# Side-chain edits in a minibinder against a YokE-like PH domain protein

The target was a YokE-like PH domain-containing protein from Actinomycetes.

Target sequence: MKQLYQRSSTATTADRLDRSLRDAINAHAEANQLGNVLADVTTACETRSVRLYKNGLLARITGSGDPDREHRTLVLLTPRYLVIAVTGEKRGIHVRSARLETITLNSSLGLVADSGITVAARWSGAVAEQATAAFHLGLGDDQAGRTFSSVLSDAVTNAKAR

Starting binder sequence: MKELEEVVRAIVEKRKDNKDVRELGAEVLAALEAGDYELARERGERFWIFMAYIVGRANNAGADSNYYSKETKEHIAALSRLVERLREILQ

Predicted starting complex, target first:
Amino acid sequence: MKQLYQRSSTATTADRLDRSLRDAINAHAEANQLGNVLADVTTACETRSVRLYKNGLLARITGSGDPDREHRTLVLLTPRYLVIAVTGEKRGIHVRSARLETITLNSSLGLVADSGITVAARWSGAVAEQATAAFHLGLGDDQAGRTFSSVLSDAVTNAKAR
Amino acid sequence: MKELEEVVRAIVEKRKDNKDVRELGAEVLAALEAGDYELARERGERFWIFMAYIVGRANNAGADSNYYSKETKEHIAALSRLVERLREILQ
């Protein structure tokens, strides 16, 4: 499989988020009864992703391709939740979350040329509630991306041990 | 093990235009045919991880709602359960 994205990650904090991201995350938390998640953030990472492929005509018609040449993925950890906000010029802001105890993490095991980690979880904000669904969390093949992946893995393990 | 074979064949048939799907699925089927159930578990897990990746990538790219059929998503979920069941049996 050819590399689909160039991704770069940077550690960040909840207080550095712009207003539109803060508002979207707060609205999501209110709608899904997560509490004040931004106050509880222990680790945050932002990843810039640039599409290396072009969408074909069929993909544009079906909506199956990535509409943005560049998008940003913000991931936040709290003691109980993983919160993901994806932002792009055309897609807007999309927020989803999962309780850490419901998460299964799957490394690529060398199968794919796309940095990051696949997160299977019961996602809040998804149409098919209660069903486990996969989300590929793009992270840079860099120190910040690897650090967040390690921290996430530990957080999931700790959440399931309680 | 017949149920795992059936699910893998269904996924491969649906996505036969994807070379990686064909190759990874064939590895699971070959292990099952050989009666090597630990290998089948390992290859089944790899197949599931790849299928989960391509669906998860589509979700990340905004193709969430209708790009993958309900049947395809159900087959991928079944694959996960069958691989996990096989792991439990092989303990």
């Amino acid at each position: 499989m050819k590399q689909l994205y160039q991704r770069s990650s940077t550690a960040t904090t909840a207080d550095r988020l712009d207003r539109s991201l803060r508002d979207a995350i707060n609205a999501h938390a209110e709608a899904n009864q997560l509490g004040n998640v931004l106050a509880d953030v222990t680790t945050a990472c932002e990843t810039r992703s640039v599409r290396l492929y072009k969408n074909g005509l069929l993909a544009r018609i079906t909506g199956s391709g990535d509409p943005d040449r560049e998008h940003r993925t913000l991931v936040l950890l709290t003691p109980r939740y993983l919160v993901i906000a994806v932002t792009g010029e055309k897609r807007g802001i999309h927020v989803r979350s999962a309780r850490l105890e419901t998460i299964t993490l799957n490394s690529s095991l060398g199968l794919v040329a796309d940095s990051g980690i696949t997160v299977a979880a019961r996602w809040s904000g998804a149409v098919a509630e209660q069903a486990t669904a996969a989300f590929h969390l793009g992270l840079g093949d860099d120190q910040a991306g690897r650090t967040f992946s390690s921290v996430l893995s530990d957080a999931v393990t700790n959440a399931k041990a309680r | 093990m017949k149920e795992l074979e059936e699910v893998v064949r269904a996924i491969v048939e649906k996505r036969k235009d994807n070379k990686d799907v064909r190759e990874l699925g064939a590895e699971v089927l070959a292990a099952l045919e050989a009666g090597d159930y630990e290998l089948a578990r390992e290859r089944g897990e790899r197949f599931w991880i790849f299928m989960a990746y391509i669906v998860g990538r589509a979700n990340n790219a905004g193709a969430d709602s209708n790009y993958y059929s309900k049947e395809t998503k159900e087959h991928i979920a079944a694959l996960s359960r069958l691989v996990e069941r096989l792991r439990e049996i092989l303990q």

Every structure and binding outcome described here came from computation, and none from measurement.

## Trial 1: L24I+Y53F

L24I+Y53F was predicted to weaken binding greatly. Binder Leu24, in helix 2, had only grazed target Leu111. Binder Tyr53, in helix 3, had lain against target Met1, Val112, Asp114 and His136 and hydrogen-bonded to Asp114. The variant could not be placed reliably. Phenylalanine lacks tyrosine's hydroxyl, so losing that bond was a plausible cause, although neither edit was isolated.

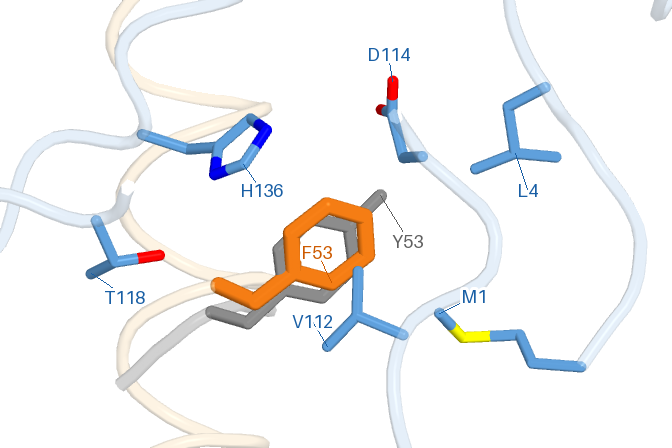
Y53F near target Val112, Asp114 and His136, with the old side chain gray, the new one orange and target residues blue. Each close-up shows one of several predicted models, with close polar atoms joined by dashes; only those that persist from model to model count as bonds in the text.

## Trial 2: Y53F+G62D

Predicted affinity decreased sharply with Y53F+G62D. Binder Gly62, in the loop after helix 3, had made no lasting target contact, and the new complex was too uncertain to interpret. A second loss involving Phe53 added suspicion about the missing hydroxyl, though aspartate might also have constrained the loop.

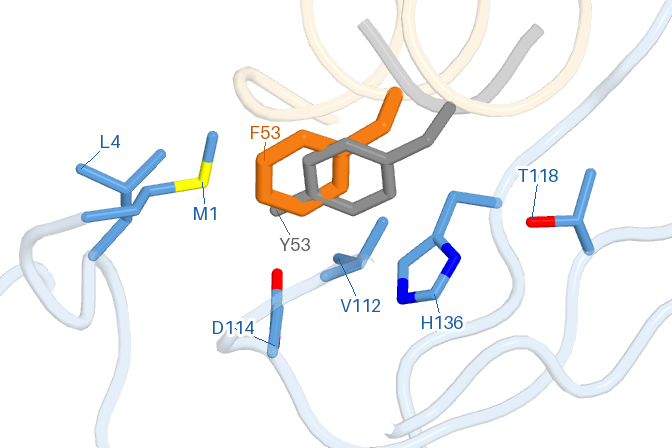
Y53F beside target Val112, Asp114 and His136.

## Trial 3: W48Y

W48Y was predicted to strengthen binding and was carried forward. In binder helix 3, Trp48 had rested against target Asn106, whereas Tyr48 only brushed Asn106 and Ala120. Binder Phe50 also lost contact with target Met1. A less bulky side chain may have suited this strand surface, but the contacts did not explain the gain.

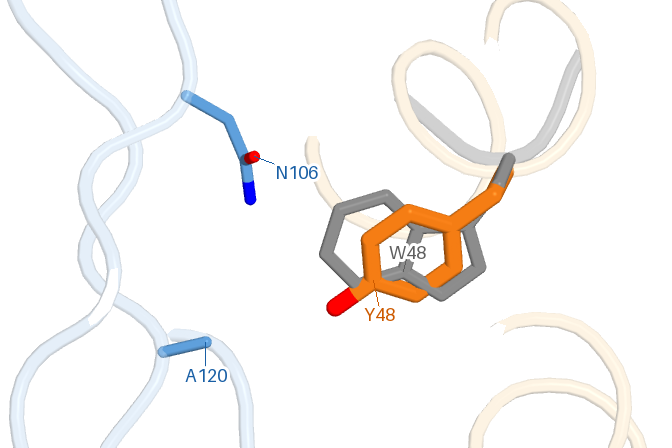
W48Y with target Asn106 and Ala120.

## Trial 4: G56I

G56I was predicted to be strongly deleterious relative to the best design so far. Binder Gly56, in helix 3, had formed a backbone-to-backbone hydrogen bond with His136 in a target strand. No dependable arrangement emerged with isoleucine, whose branched side chain probably prevented the close approach that glycine allowed.

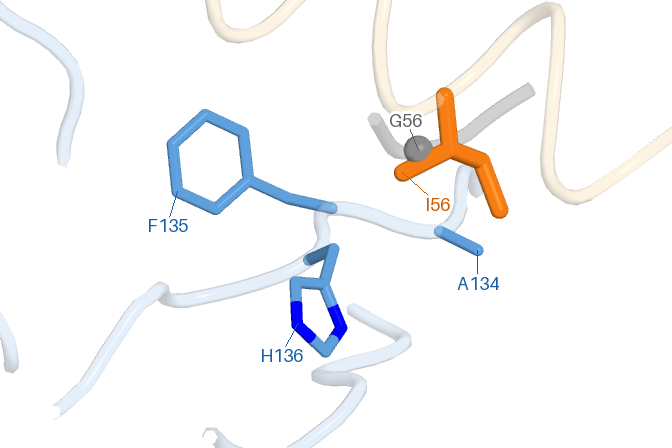
G56I beside target Ala134, Phe135 and His136.

## Trial 5: L24Y+R57Q

L24Y+R57Q was predicted to diminish binding severely. Binder Leu24 had been peripheral, near target Leu111, while Arg57 in helix 3 had leaned on target Leu4. The edits added bulk at one site and removed charge at the other, but an uncertain complex left their contributions unresolved.

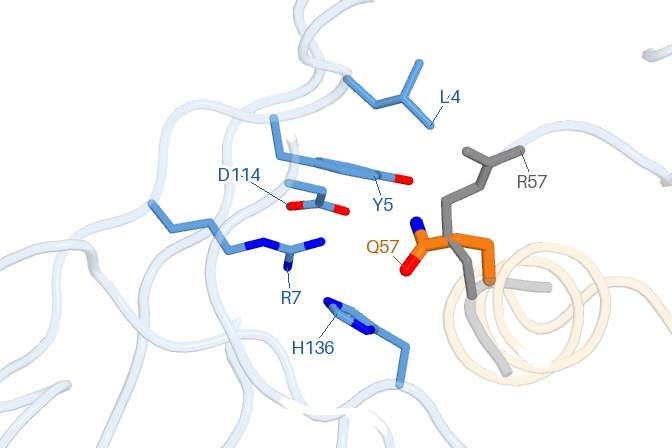
R57Q near target Leu4, Tyr5 and Asp114.

## Trial 6: R57M+A61E

With R57M+A61E, predicted affinity fell steeply. Binder Arg57 had touched target Leu4, and Ala61, at the end of helix 3, had touched target Asp66. The variant had no reliable placement. Glutamate beside Asp66 could have introduced repulsion, although an effect of Met57 could not be excluded.

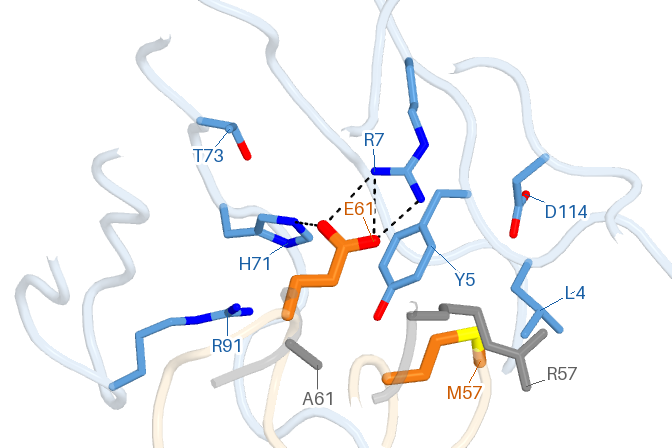
R57M+A61E with target Leu4, Tyr5, His71 and Arg91.

## Trial 7: R46K+R57E

R46K+R57E was predicted to weaken binding substantially. The binder's helix 3 arginines, Arg46 and Arg57, had met target Leu111 and Leu4, respectively, and their replacements gave no trustworthy contacts. Lys46 preserved the charge, whereas Glu57 reversed it, perhaps unfavorably near target Asp114.

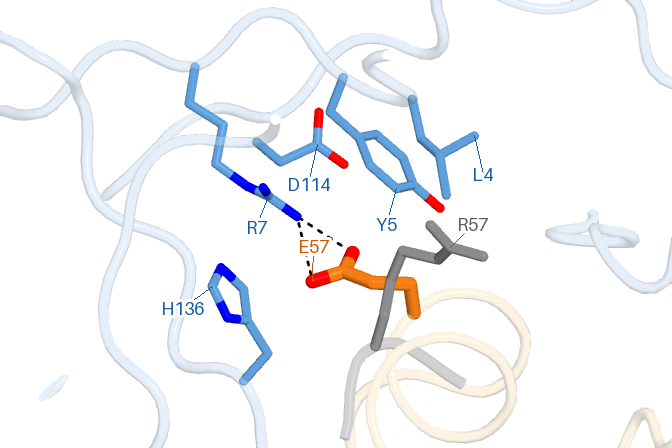
R57E near target Leu4, Arg7 and Asp114.

## Trial 8: Y53R+A61R

A large decrease in predicted affinity followed Y53R+A61R. Binder Tyr53 had contacted target Val112 and His136 and bonded to Asp114, while binder Ala61 had adjoined target Asp66. The modelled complex became unreliable despite positive charges being offered to both aspartates. Ring shape at position 53, or small size at 61, may have mattered more than charge.

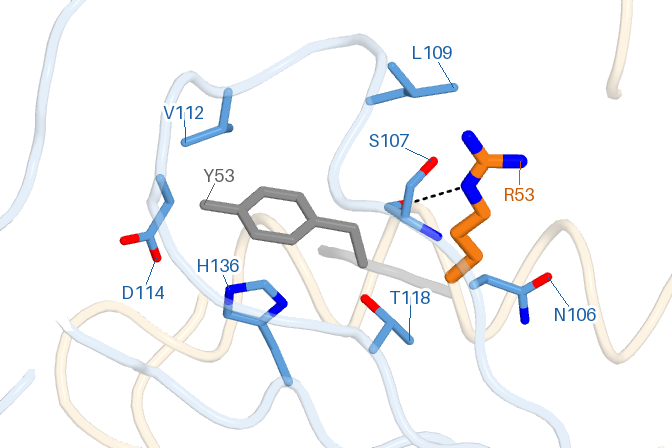
Y53R with target Val112, Asp114 and His136.

## Trial 9: Y48R+R57F

Y48R+R57F was predicted to be roughly neutral and was not retained. Binder Arg48 replaced tyrosine's light contacts with a hydrogen bond to target Asn106. Binder Phe57 left target Leu4 for Tyr5, Leu58 and Thr62. Binder Asn18 gained a bond to the target Ile61 backbone, and binder Phe50 and Tyr53 reached target Met1. These added contacts brought no net advantage, but suggested that position 57 did not strictly require a charge.

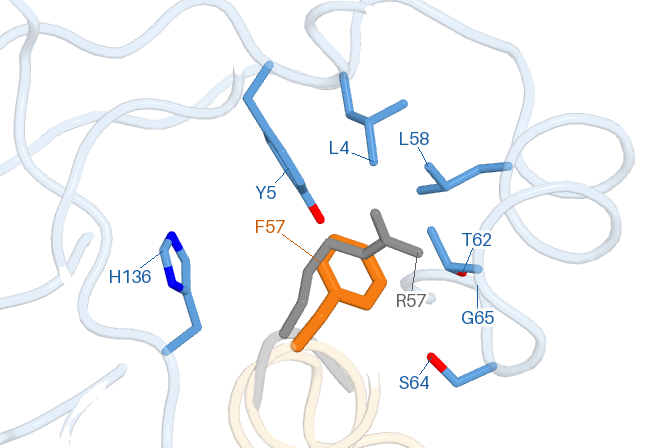
R57F among target Leu4, Tyr5, Leu58 and Thr62.

## Trial 10: N60F

N60F was predicted to be highly deleterious. Binder Asn60, in helix 3, had sat against target Phe135 and hydrogen-bonded to the His136 backbone, while its own backbone bonded to target Arg91. The variant could not be positioned with confidence. A large nonpolar ring probably crowded this partly polar site.

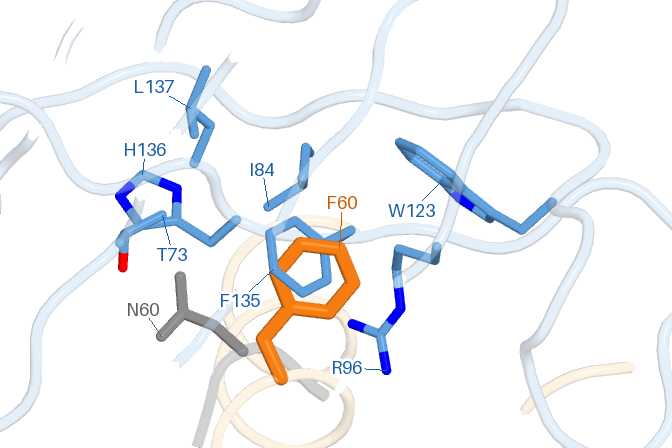
N60F laid onto the earlier design's pose, near target Arg96, Phe135 and His136.

## Trial 11: F50R+R57K

F50R+R57K was predicted to diminish binding greatly. Binder Phe50, in helix 3, had covered target Val112, and binder Arg57 had met target Leu4. The new interface was indeterminate. Placing a charge against nonpolar valine seemed the likelier liability, since Lys57 was a conservative change.

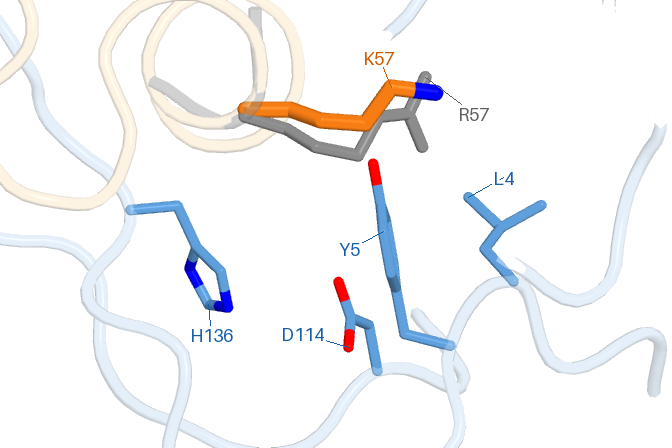
R57K laid onto the earlier design's pose, near target Leu4, Tyr5 and Asp114.

## Trial 12: L24A+F50L

Predicted affinity decreased with L24A+F50L. Binder Ala24 no longer reached target Leu111, and Leu50 only skimmed target Met1 and Val112. Binder Asp20 gained contact with target Met1, but binder Ile49 lost target Ser108 and Leu109, and binder Tyr67 lost target Ser64. The smaller side chains probably covered this hydrophobic patch less well.

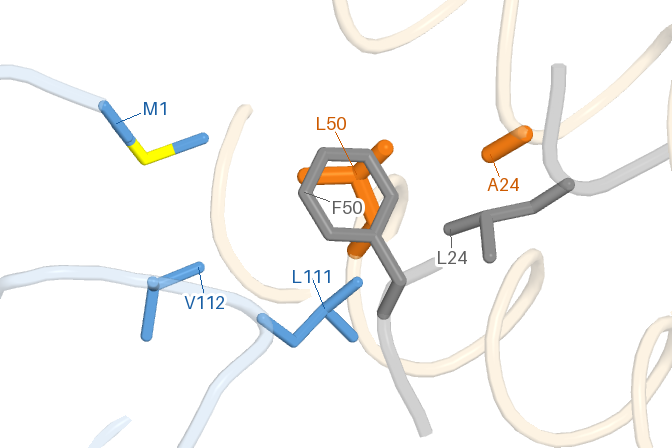
L24A+F50L with target Met1, Leu111 and Val112.

## Trial 13: R15M+N60S

R15M+N60S was predicted to boost binding greatly, and both edits entered the best design so far. Binder position 15, in helix 1, had no persistent target contact before or after. Binder Ser60 kept the Phe135 contact and the backbone bond to Arg91 on the target, but lost the bond to His136.

The binder also shifted. Its loop residue Tyr67 moved from target Ser64 to Arg60 and Pro67, and its Tyr68 bonded to the target Gly65 backbone. This repositioning may have produced the gain, which could not be assigned to either edit alone.

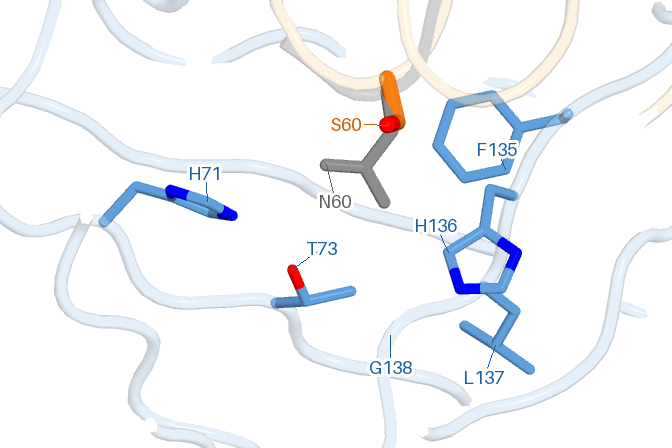
N60S near target His71, Phe135 and His136.

## Trial 14: R57K+S60N

R57K+S60N was predicted to be beneficial and was carried forward, restoring asparagine at binder position 60. Where binder Arg57 had met target Leu4, Lys57 lay against target Tyr5 and Tyr53 and hydrogen-bonded to that Tyr53 and the target Ser64 backbone. The binder's own Tyr53 took up contact with target Leu4.

Binder Asn60 kept serine's contacts, regained the bond to the target His136 backbone and added another to target Arg91. The richer polar network plausibly explained the improvement. Lys57 had accompanied a predicted loss in trial 11, so its value apparently depended on context.

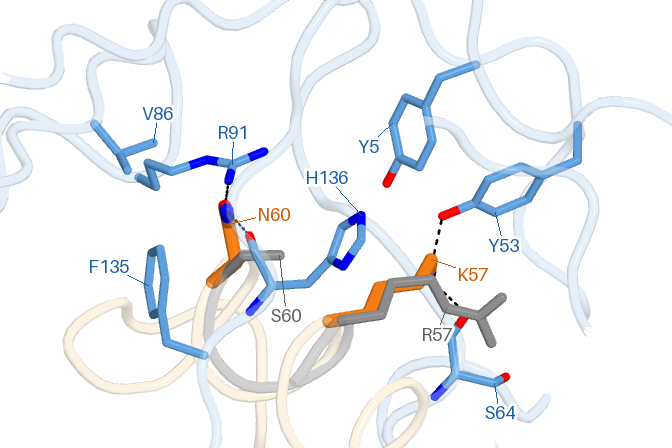
R57K+S60N with target Tyr5, Tyr53, Ser64, Arg91 and His136.

## Trial 15: A58L+E84Y

A58L+E84Y was predicted to weaken binding markedly. In binder helix 3, Leu58 pressed more fully against target Gly63 than alanine had. In helix 4, Tyr84 kept glutamate's contact with target Thr132, and Arg87 gained a bond to target Thr104. However, binder Lys57 lost its packing against target Tyr53, binder Tyr68 lost that against target Gly63, and binder Thr72 lost its bond to the target Ile61 backbone. Added bulk may have disturbed the fit around this target loop.

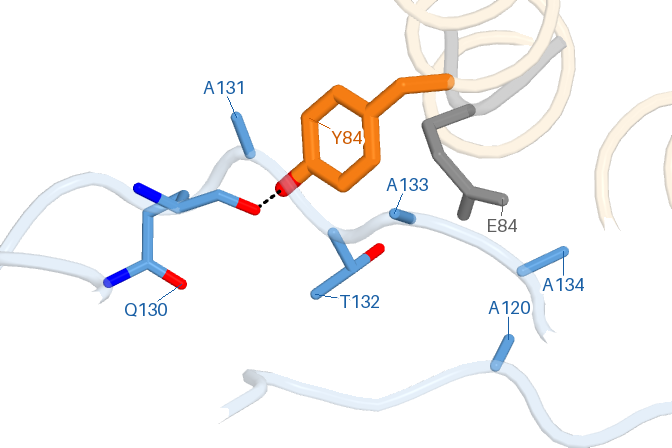
E84Y near target Ala120, Thr132 and Ala134.

## Trial 16: Y67E

Y67E left predicted affinity essentially unchanged and was not kept. Binder Tyr67 had bonded to target Asn55 and contacted Arg60, Asp66 and Pro67, whereas Glu67 touched Pro67 and Lys90. Binder His75 gained target Thr62, while binder Tyr68 lost target Arg60. This loop position seemed able to trade one set of contacts for another.

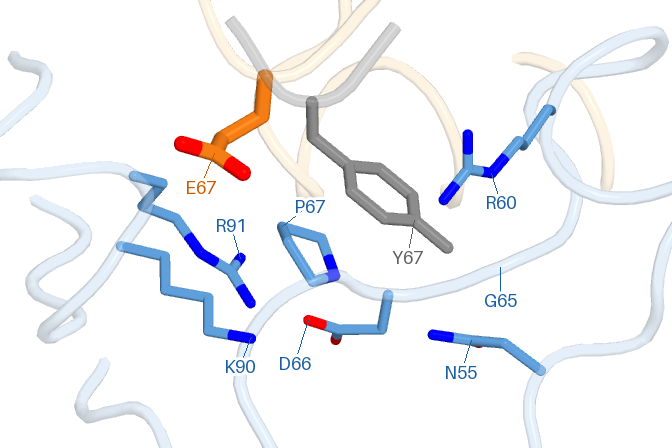
Y67E among target Asn55, Arg60, Pro67 and Lys90.

## Trial 17: A63G+E84N

A63G+E84N was predicted to be severely deleterious. Binder Ala63, in the loop after helix 3, had no stable target contact, and binder Glu84 had rested against target Thr132. No credible complex was obtained. Greater loop flexibility or the shorter, uncharged Asn84 could have been responsible.

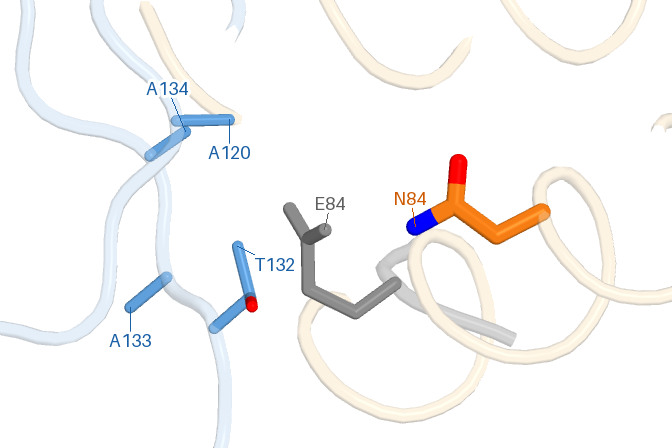
E84N laid onto the earlier design's pose, near target Ala120, Thr132 and Ala134.

## The final design and the target's preferences

The best design overall came from trial 14 and carried R15M+W48Y+R57K. Its interface was modelled with confidence, and it was predicted to bind far more strongly than the starting design.

Final binder sequence: MKELEEVVRAIVEKMKDNKDVRELGAEVLAALEAGDYELARERGERFYIFMAYIVGKANNAGADSNYYSKETKEHIAALSRLVERLREILQ

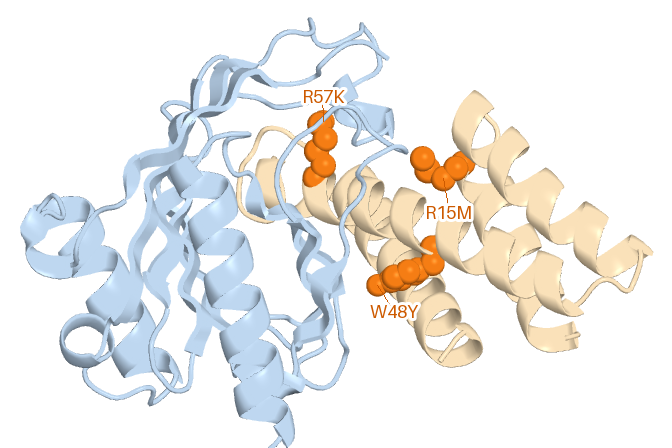
The final complex, with the target pale blue, the binder pale orange and side chains that differ from the start as orange spheres.

The predictions favored an interface centered on binder helix 3. Its Arg46, Ile49 and Phe50 covered target Leu111 and Val112, with a large hydrophobic side chain apparently preferred at 50. Binder Tyr53 supplied a ring and a hydroxyl near target Asp114, and Gly56 allowed close backbone contact with target His136. Binder position 60 suited a small polar residue, Asn or Ser, beside target Arg91 and Phe135. Tyr was favored over Trp at 48, and Lys57 was favored together with Asn60 in the design carrying Met15. Beyond the helix, binder Tyr68 and Thr72 bonded to the target backbone between Arg60 and Gly65, while binder position 67 tolerated glutamate.

The clearest changes to avoid were bulky side chains at binder positions 56 and 60. Evidence from paired edits also argued, less firmly, against replacing Phe50, Tyr53 or Glu84, enlarging Ala58, or placing a long charged side chain at 61.